# Shaping a minibinder's interface with a Pseudomonas DUF4440 protein

The target was a DUF4440 domain-containing protein from Pseudomonas. Its binding site consisted of an exposed strand and the helices and loops around it.

Target sequence: MAQNHLFDCGAVFVSKGIVHLCGSPAAAHEIFAPLLERHCCGDFGVAGEEIVETNLAVLAHEGEIRSTYLVSLAEDDQPILMMLTTVVGHHTTRFHLPGE

Starting binder, 69 residues: NKWPGQYVFFFFPGKPAPVYFPSADLSDEEINRLLDKAEEEFLKENGDSEEVRKNFRKQRESVLAELRQ

Modelled complex:
Amino acid sequence: MAQNHLFDCGAVFVSKGIVHLCGSPAAAHEIFAPLLERHCCGDFGVAGEEIVETNLAVLAHEGEIRSTYLVSLAEDDQPILMMLTTVVGHHTTRFHLPGE
Amino acid sequence: NKWPGQYVFFFFPGKPAPVYFPSADLSDEEINRLLDKAEEEFLKENGDSEEVRKNFRKQRESVLAELRQ
């Protein structure tokens, strides 16, 4: 499972804003689980090429790896931007809204 | 203090165990109380073995490092 991971995502911090939008911690987990797999495997979502290059450079050093995804909570709803940010030195990941 | 109230998910094969941290301004005593409770629930869900305890301890250390930044 973890053989394609570029880095260890560790424990996941989920912001209050994310849980509120998803409706519960369980619902938030259903949203972030597939995104976390993408994030840890190097699929950084809608991040531009500059962010991708910065993320890959961080793998050799301490820093933050940042992904941004468009998430639809319901079929007819406008997608929401949601972010995964890993602090490589701490082996932790945050699931959060932009500006959090 | 980036997150005024948040859930932290601890992982072992199976479903993750979410723990609620109601404030970024919790004392060390309050943080450790929450983590001790989380450990009890983690062991119930995943079994009380040295492998599971070691896994939680690693995650606990990482979470503490992040919370203290």

All structures and outcomes here came from computer prediction, and none was measured in an experiment.

The binder's first strand lay alongside the target's, with binder G5, Y7 and F9 forming backbone hydrogen bonds to target K16, V14 and V12, respectively. Its second helix covered target F13 and H90. Each mutant was made from and compared with the current lead, the best design so far, beginning with the starting binder.

## The first strand and its hydrophobic surroundings

The first mutant combined P4→K and F9→L. Binder P4, in a loop, only grazed target K16, while the ring of F9 rested against target V14, P25, H29 and F32. Computed binding went down sharply. K4 found no stable partner, and L9 kept only faint contacts, without the backbone bond to V12. Leucine may have been too small to replace the ring, although the proline change could also have contributed.

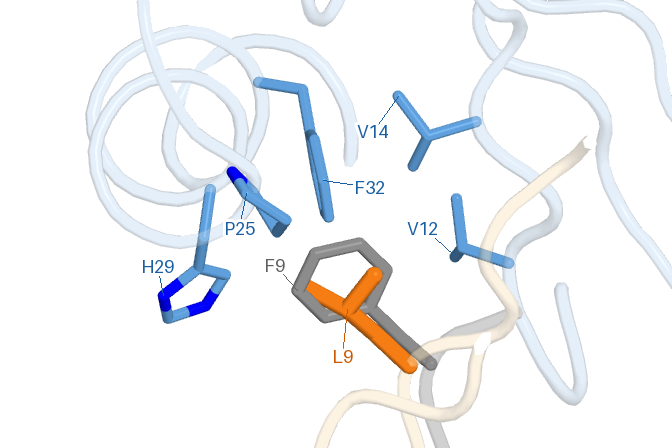
Binder F9→L, with the old side chain in gray, the new one in orange, and target V12, V14, P25, H29 and F32 in blue. Only one of the repeated predictions is pictured each time, with dashes for its possible hydrogen bonds; a bond that most other predictions lack is treated as absent in the text.

F9→D and F11→Q replaced that same ring and a second one, which lay against target V12 and F32. This mutant ranked lower. D9 kept the backbone bond, touched F32 and hydrogen-bonded to target H29, while Q11 met target V12 and L36. The new polar contact probably could not make up for the lost hydrophobic coverage.

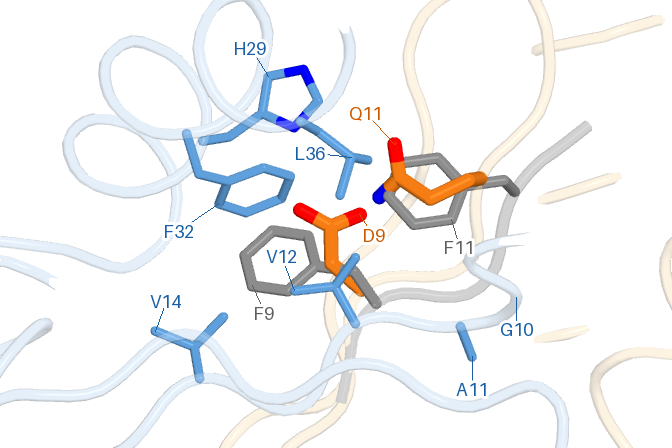
Binder F9→D and F11→Q beside target V12, V14, H29, F32 and L36.

## Along the second helix

Binder E66 leaned on target F13 and hydrogen-bonded to target H90. Shortening it with E66→D was computed to be unfavorable. D66 touched F13 and target T92 but made no bond to H90. Because the charge was unchanged, the likely difference was reach: aspartate is one methylene group shorter than glutamate.

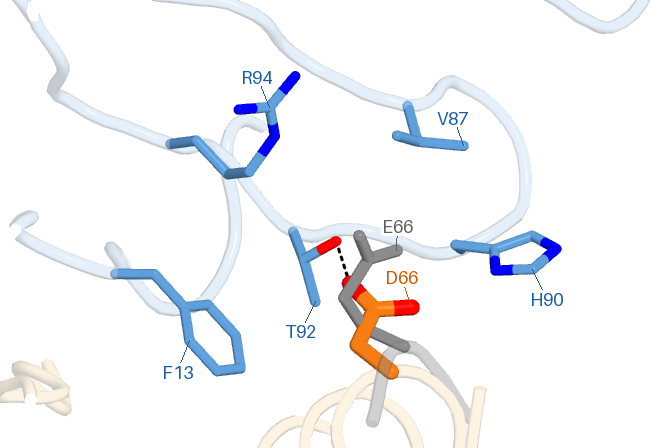
Binder E66→D near target F13, H90 and T92.

Q59→L changed a helix residue that only brushed target A11. The result was a far poorer predicted binder. L59 settled against target G10, a contact that did not explain the drop. Glutamine's polar amide may have suited this spot better than a hydrocarbon, showing how a lightly contacting residue can still matter.

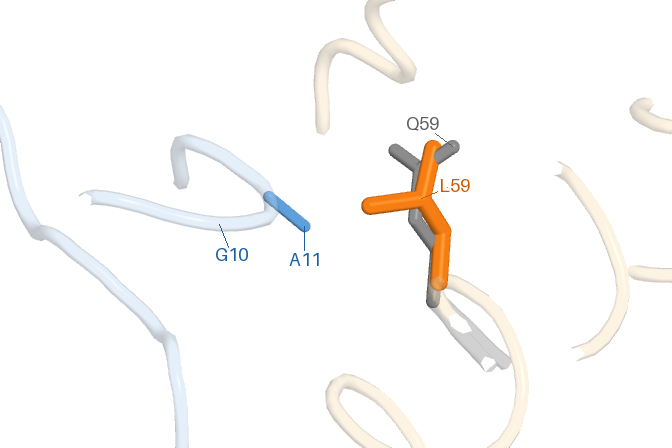
Binder Q59→L opposite target G10 and A11.

The next mutant paired K2→L, at a loop position with no steady partner, with E66→T, at the residue spanning target F13 and H90. It came out behind in the prediction. L2 stayed unengaged, T66 retained only F13, and binder L67 lost its own contact with F13. As with aspartate, a side chain too short to bond to H90 was a plausible cause.

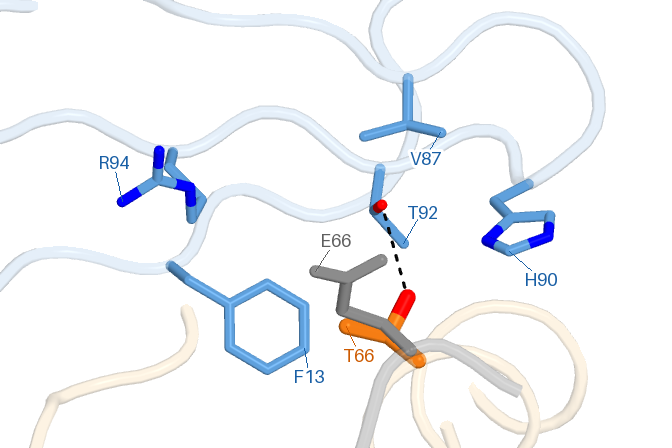
Binder E66→T with target F13, V87, H90 and T92.

## Where strand and helix flank the target's strand

F9→N and E66→K altered both the ring lying among target V14, P25, H29 and F32 and the acid bonded to target H90. The mutant ranked far lower. It could not be placed on the target with confidence, so no new contacts could be read. Disturbing two parts of the interface at once may have left too little to hold it in position.

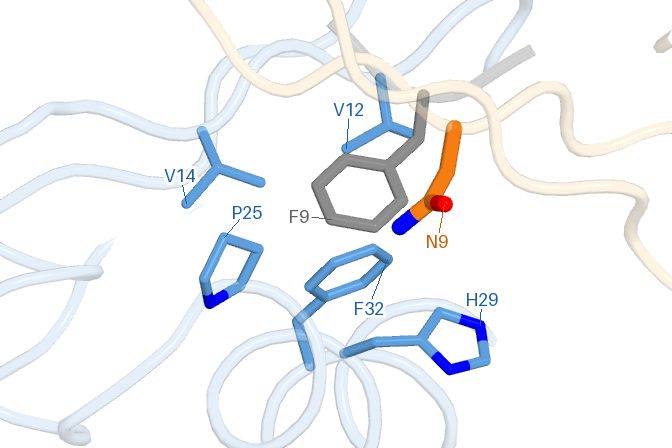
Binder F9→N with target V14, P25, H29 and F32.

G5→K came with Q59→M. The glycine had bonded through its backbone to target K16, and the glutamine had lightly touched target A11. Computed binding fell steeply. The binder shifted: M59 met target G10 and binder F10 reached A11, but K5 had no lasting contact, and the bond from binder E66 to target H90 was among the other losses. Either substitution could have driven the movement.

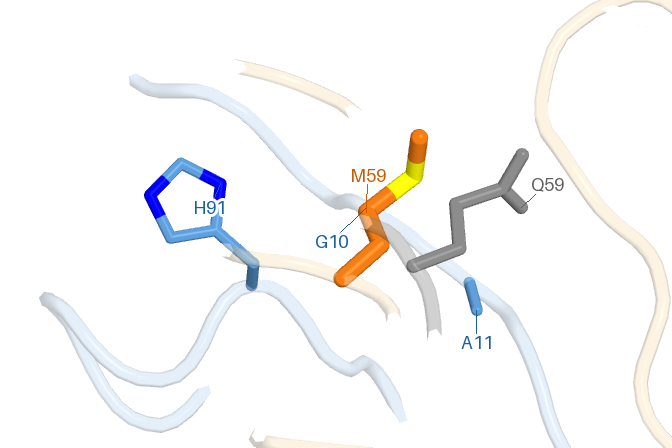
Binder Q59→M near target G10, A11 and H91.

V8→I and F9→H changed neighbors on opposite faces of the binder's strand, V8 against target F13 and F9 against the patch around target V14 and F32. The pair was computed to be strongly unfavorable. Both new residues merely skimmed the target, and the backbone bond to V12 disappeared. A smaller, more polar ring, a bulkier neighbor, or both may have loosened the strand pairing.

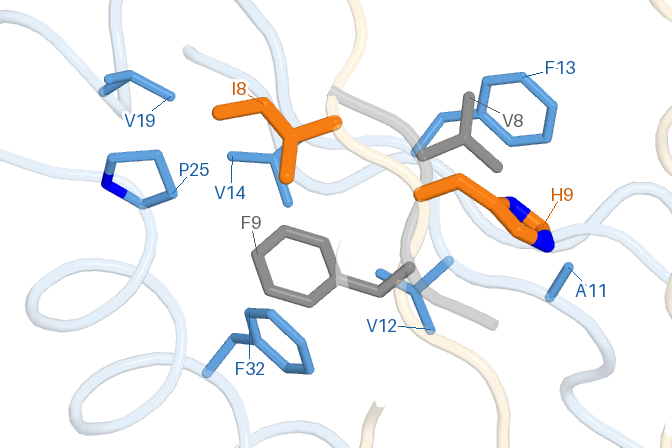
Binder V8→I and F9→H alongside target V12, F13, V14 and F32.

## The ends of the first strand and the interface rim

P4→E and F11→M lay toward opposite ends of the strand, where P4 grazed target K16 and F11 covered target V12 and F32. This mutant was a better predicted binder and became the current lead. E4 and M11 kept those same contacts. Binder W3 gained target F13, binder Q6 moved from F13 to target V14 and S15, and binder L67 left F13. Flexible methionine may have fitted the hydrophobic surface better, or glutamate may have complemented the charge of K16; their effects were not separated.

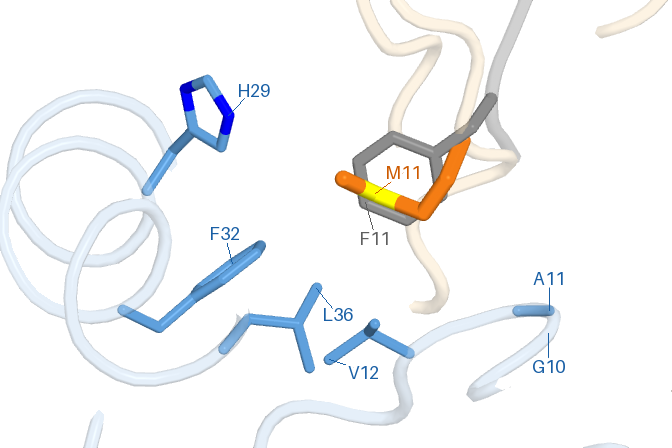
Binder F11→M beside target V12, F32 and L36.

On this background, F9→Y added a hydroxyl to the ring touching target V14, P25, H29 and F32, and Q59→L replaced a residue now resting on target A11. The mutant came out far behind in the prediction. Y9 hydrogen-bonded to the backbone of P25 but lost H29, while L59 moved to target G10. Since Q59→L had been costly alone, tyrosine's own effect remained uncertain.

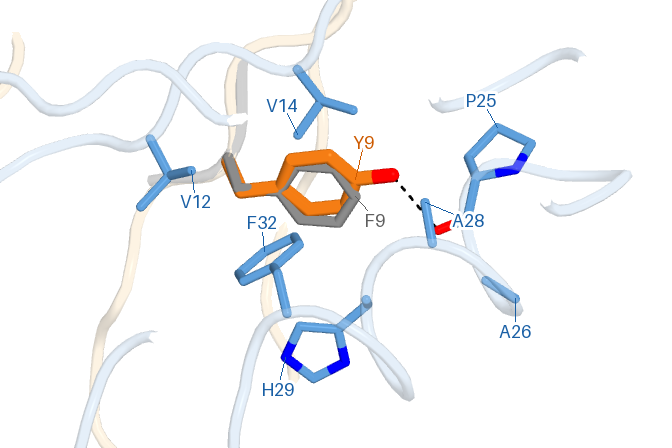
Binder F9→Y among target V14, P25, H29 and F32.

P16→A and S62→G trimmed a second-strand residue lying against target H29 and a helix residue in slight contact with target H90, H91 and T92. Computed binding went up, and both substitutions were carried forward. A16 and G62 made only light contacts, but binder F10, Q59 and A65 gained contacts with target A11, G10 and H90, respectively, while binder Y7 lost target V19. The smaller residues perhaps let their neighbors settle closer, though neither could be credited alone.

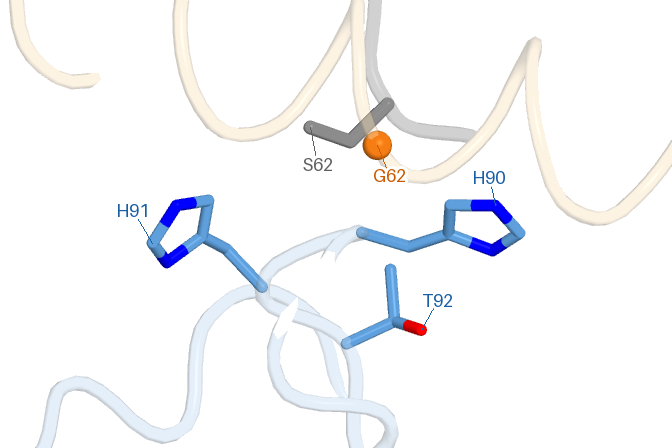
Binder S62→G facing target H90, H91 and T92.

## Near target R94 and G10

Q6→E was combined with E66→D. Binder Q6 lay against target V14 and S15, while E66 touched target F13 and hydrogen-bonded to H90 and T92. The mutant ranked below the current lead. Both new acids formed salt bridges with target R94, but D66 lost H90 and binder W3 lost F13. Exposed salt bridges compete with water and may have been worth less than the contacts given up.

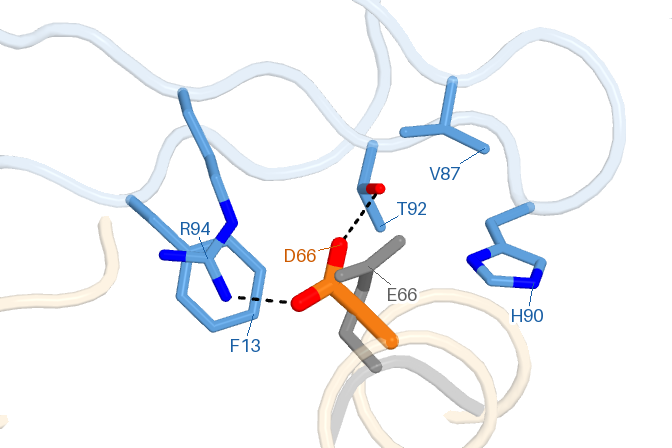
Binder E66→D with target F13, H90, T92 and R94.

K15→R changed a second-strand residue with no steady target contact, and Q59→L one that now touched target G10 and A11. Together they gave a much poorer predicted binder. R15 remained unengaged and L59 kept both neighbors, while binder E66 lay less closely against target H90. Given its earlier result alone, leucine was the likelier cause.

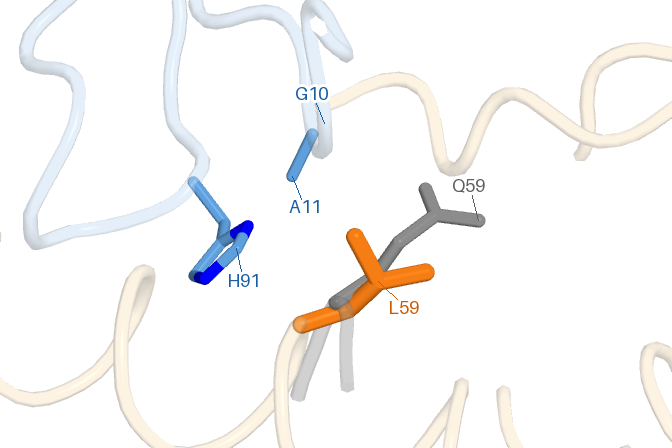
Binder Q59→L next to target G10, A11 and H91.

Another mutant joined Q6→E and Q59→L, replacing the glutamines that met target V14 and S15 and target G10 and A11. Computed binding dropped a long way. L59 kept its neighbors, and binder E6 and E66 both paired with target R94, but binder W3 lost target F13 and binder M11 lost target V12. Added charge pairing apparently could not offset the leucine and the lost hydrophobic contacts.

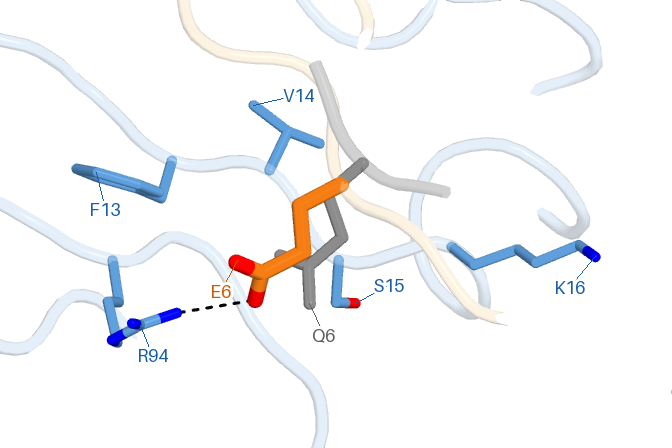
Binder Q6→E near target V14, S15 and R94.

## The loop between the binder's strands

P13→G replaced a loop proline that had no persistent contact with the target. The substitution was computed to be favorable and joined the current lead. G13 had no partner either, yet binder G5 regained its backbone bond to target K16, and binder Y7 gained K16 and V19. Binder W3, Q6 and Q59 loosened from target F13, V14 and A11, respectively. A more flexible loop may have let the first strand seat itself better.

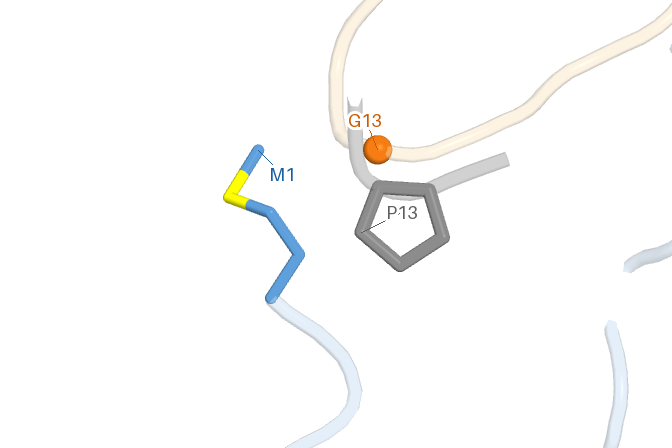
Binder P13→G, shown with target M1.

## The helix face from target G10 to H90

Q59→L and E66→D were then tried together, where Q59 touched target G10 and E66 lay on target F13 while bonding to H90 and T92. This mutant ranked far lower. L59 added target A11, but D66 lost the H90 bond. Binder G5 and Y7 also let go of target K16, and the F9 side chain left target V12. Each substitution had been unfavorable alone, so both probably contributed.

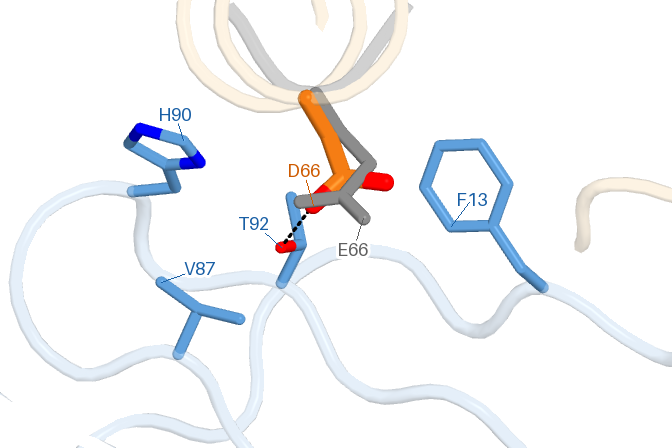
Binder E66→D beside target F13, V87, H90 and T92.

K2→R, at a loop residue still without a stable partner, accompanied Q59→L at the contact with target G10. The combination came out behind in the prediction. R2 found no partner, L59 touched G10 and A11, and the same contacts with target K16 and V12 were lost. That shared pattern suggested that leucine on the helix could unsettle the binder's strand.

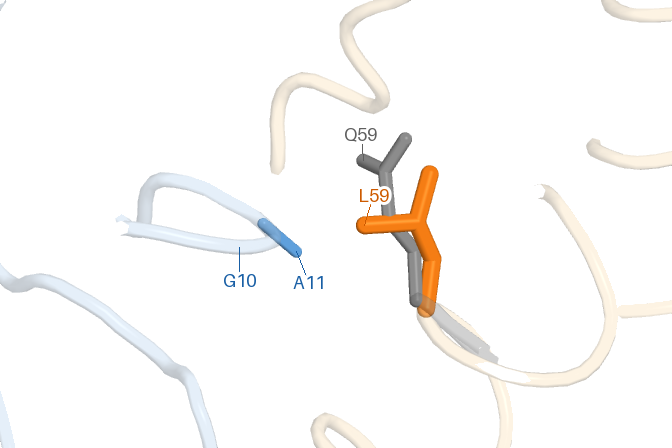
Binder Q59→L against target G10 and A11.

Q6→E and A65→K changed a residue skimming target F13 through K16 and one resting on target H90. Computed binding went down. K65 kept H90, and binder E6 and E66 formed salt bridges with target R94, but the G5 and Y7 contacts with K16 and the F9 side-chain contact with V12 vanished again. Pairing with R94 may have drawn the strand out of position, though lysine's part was unknown.

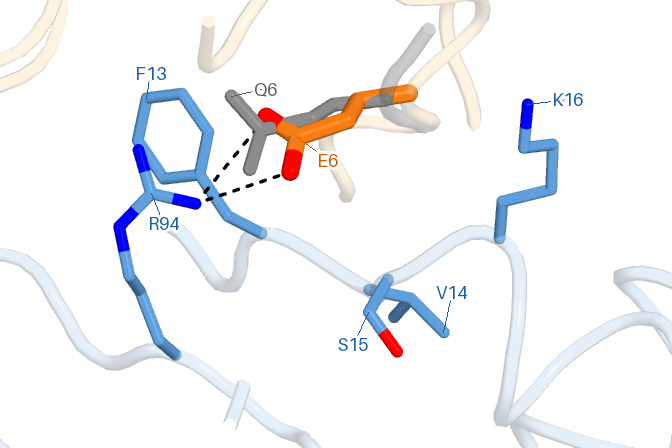
Binder Q6→E with target F13, V14, S15, K16 and R94.

## The whole interface

The best design carried P4→E, F11→M, P13→G, P16→A and S62→G. It ranked far higher than the starting binder, and its interface was predicted with confidence.

Final sequence: NKWEGQYVFFMFGGKAAPVYFPSADLSDEEINRLLDKAEEEFLKENGDSEEVRKNFRKQREGVLAELRQ

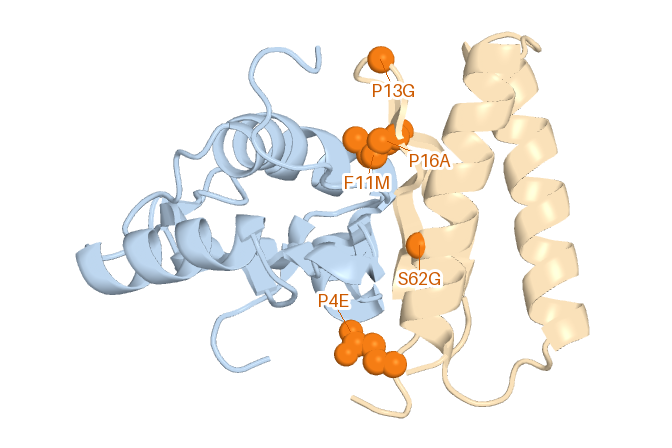
The final complex, with the target in pale blue, the binder in pale orange and the side chains that differ from the start as orange spheres.

The predictions favored a binder whose G5, Y7 and F9 paired through the backbone with target K16, V14 and V12. Hydrophobic side chains supported that pairing: Y7 against target V19 and P25, V8 and the helix's V63 against F13, phenylalanine at position 9 across V14, P25, H29 and F32, and methionine at 11 against V12 and F32. On the binder's helix, they favored glutamine at 59 beside target G10, and glutamate at 66, long enough to bond to both H90 and T92. Glycine suited loop position 13, and small residues at 16 and 62 were favorable as a pair.

The clearest things to avoid were leucine at binder position 59 and a shortened acid at 66. Every mutant that replaced F9 or introduced E6 also ranked lower, although each carried a second substitution. Overall, the predictions favored preserving the strand pairing, its hydrophobic cover and the bond to target H90 over adding salt bridges to target R94.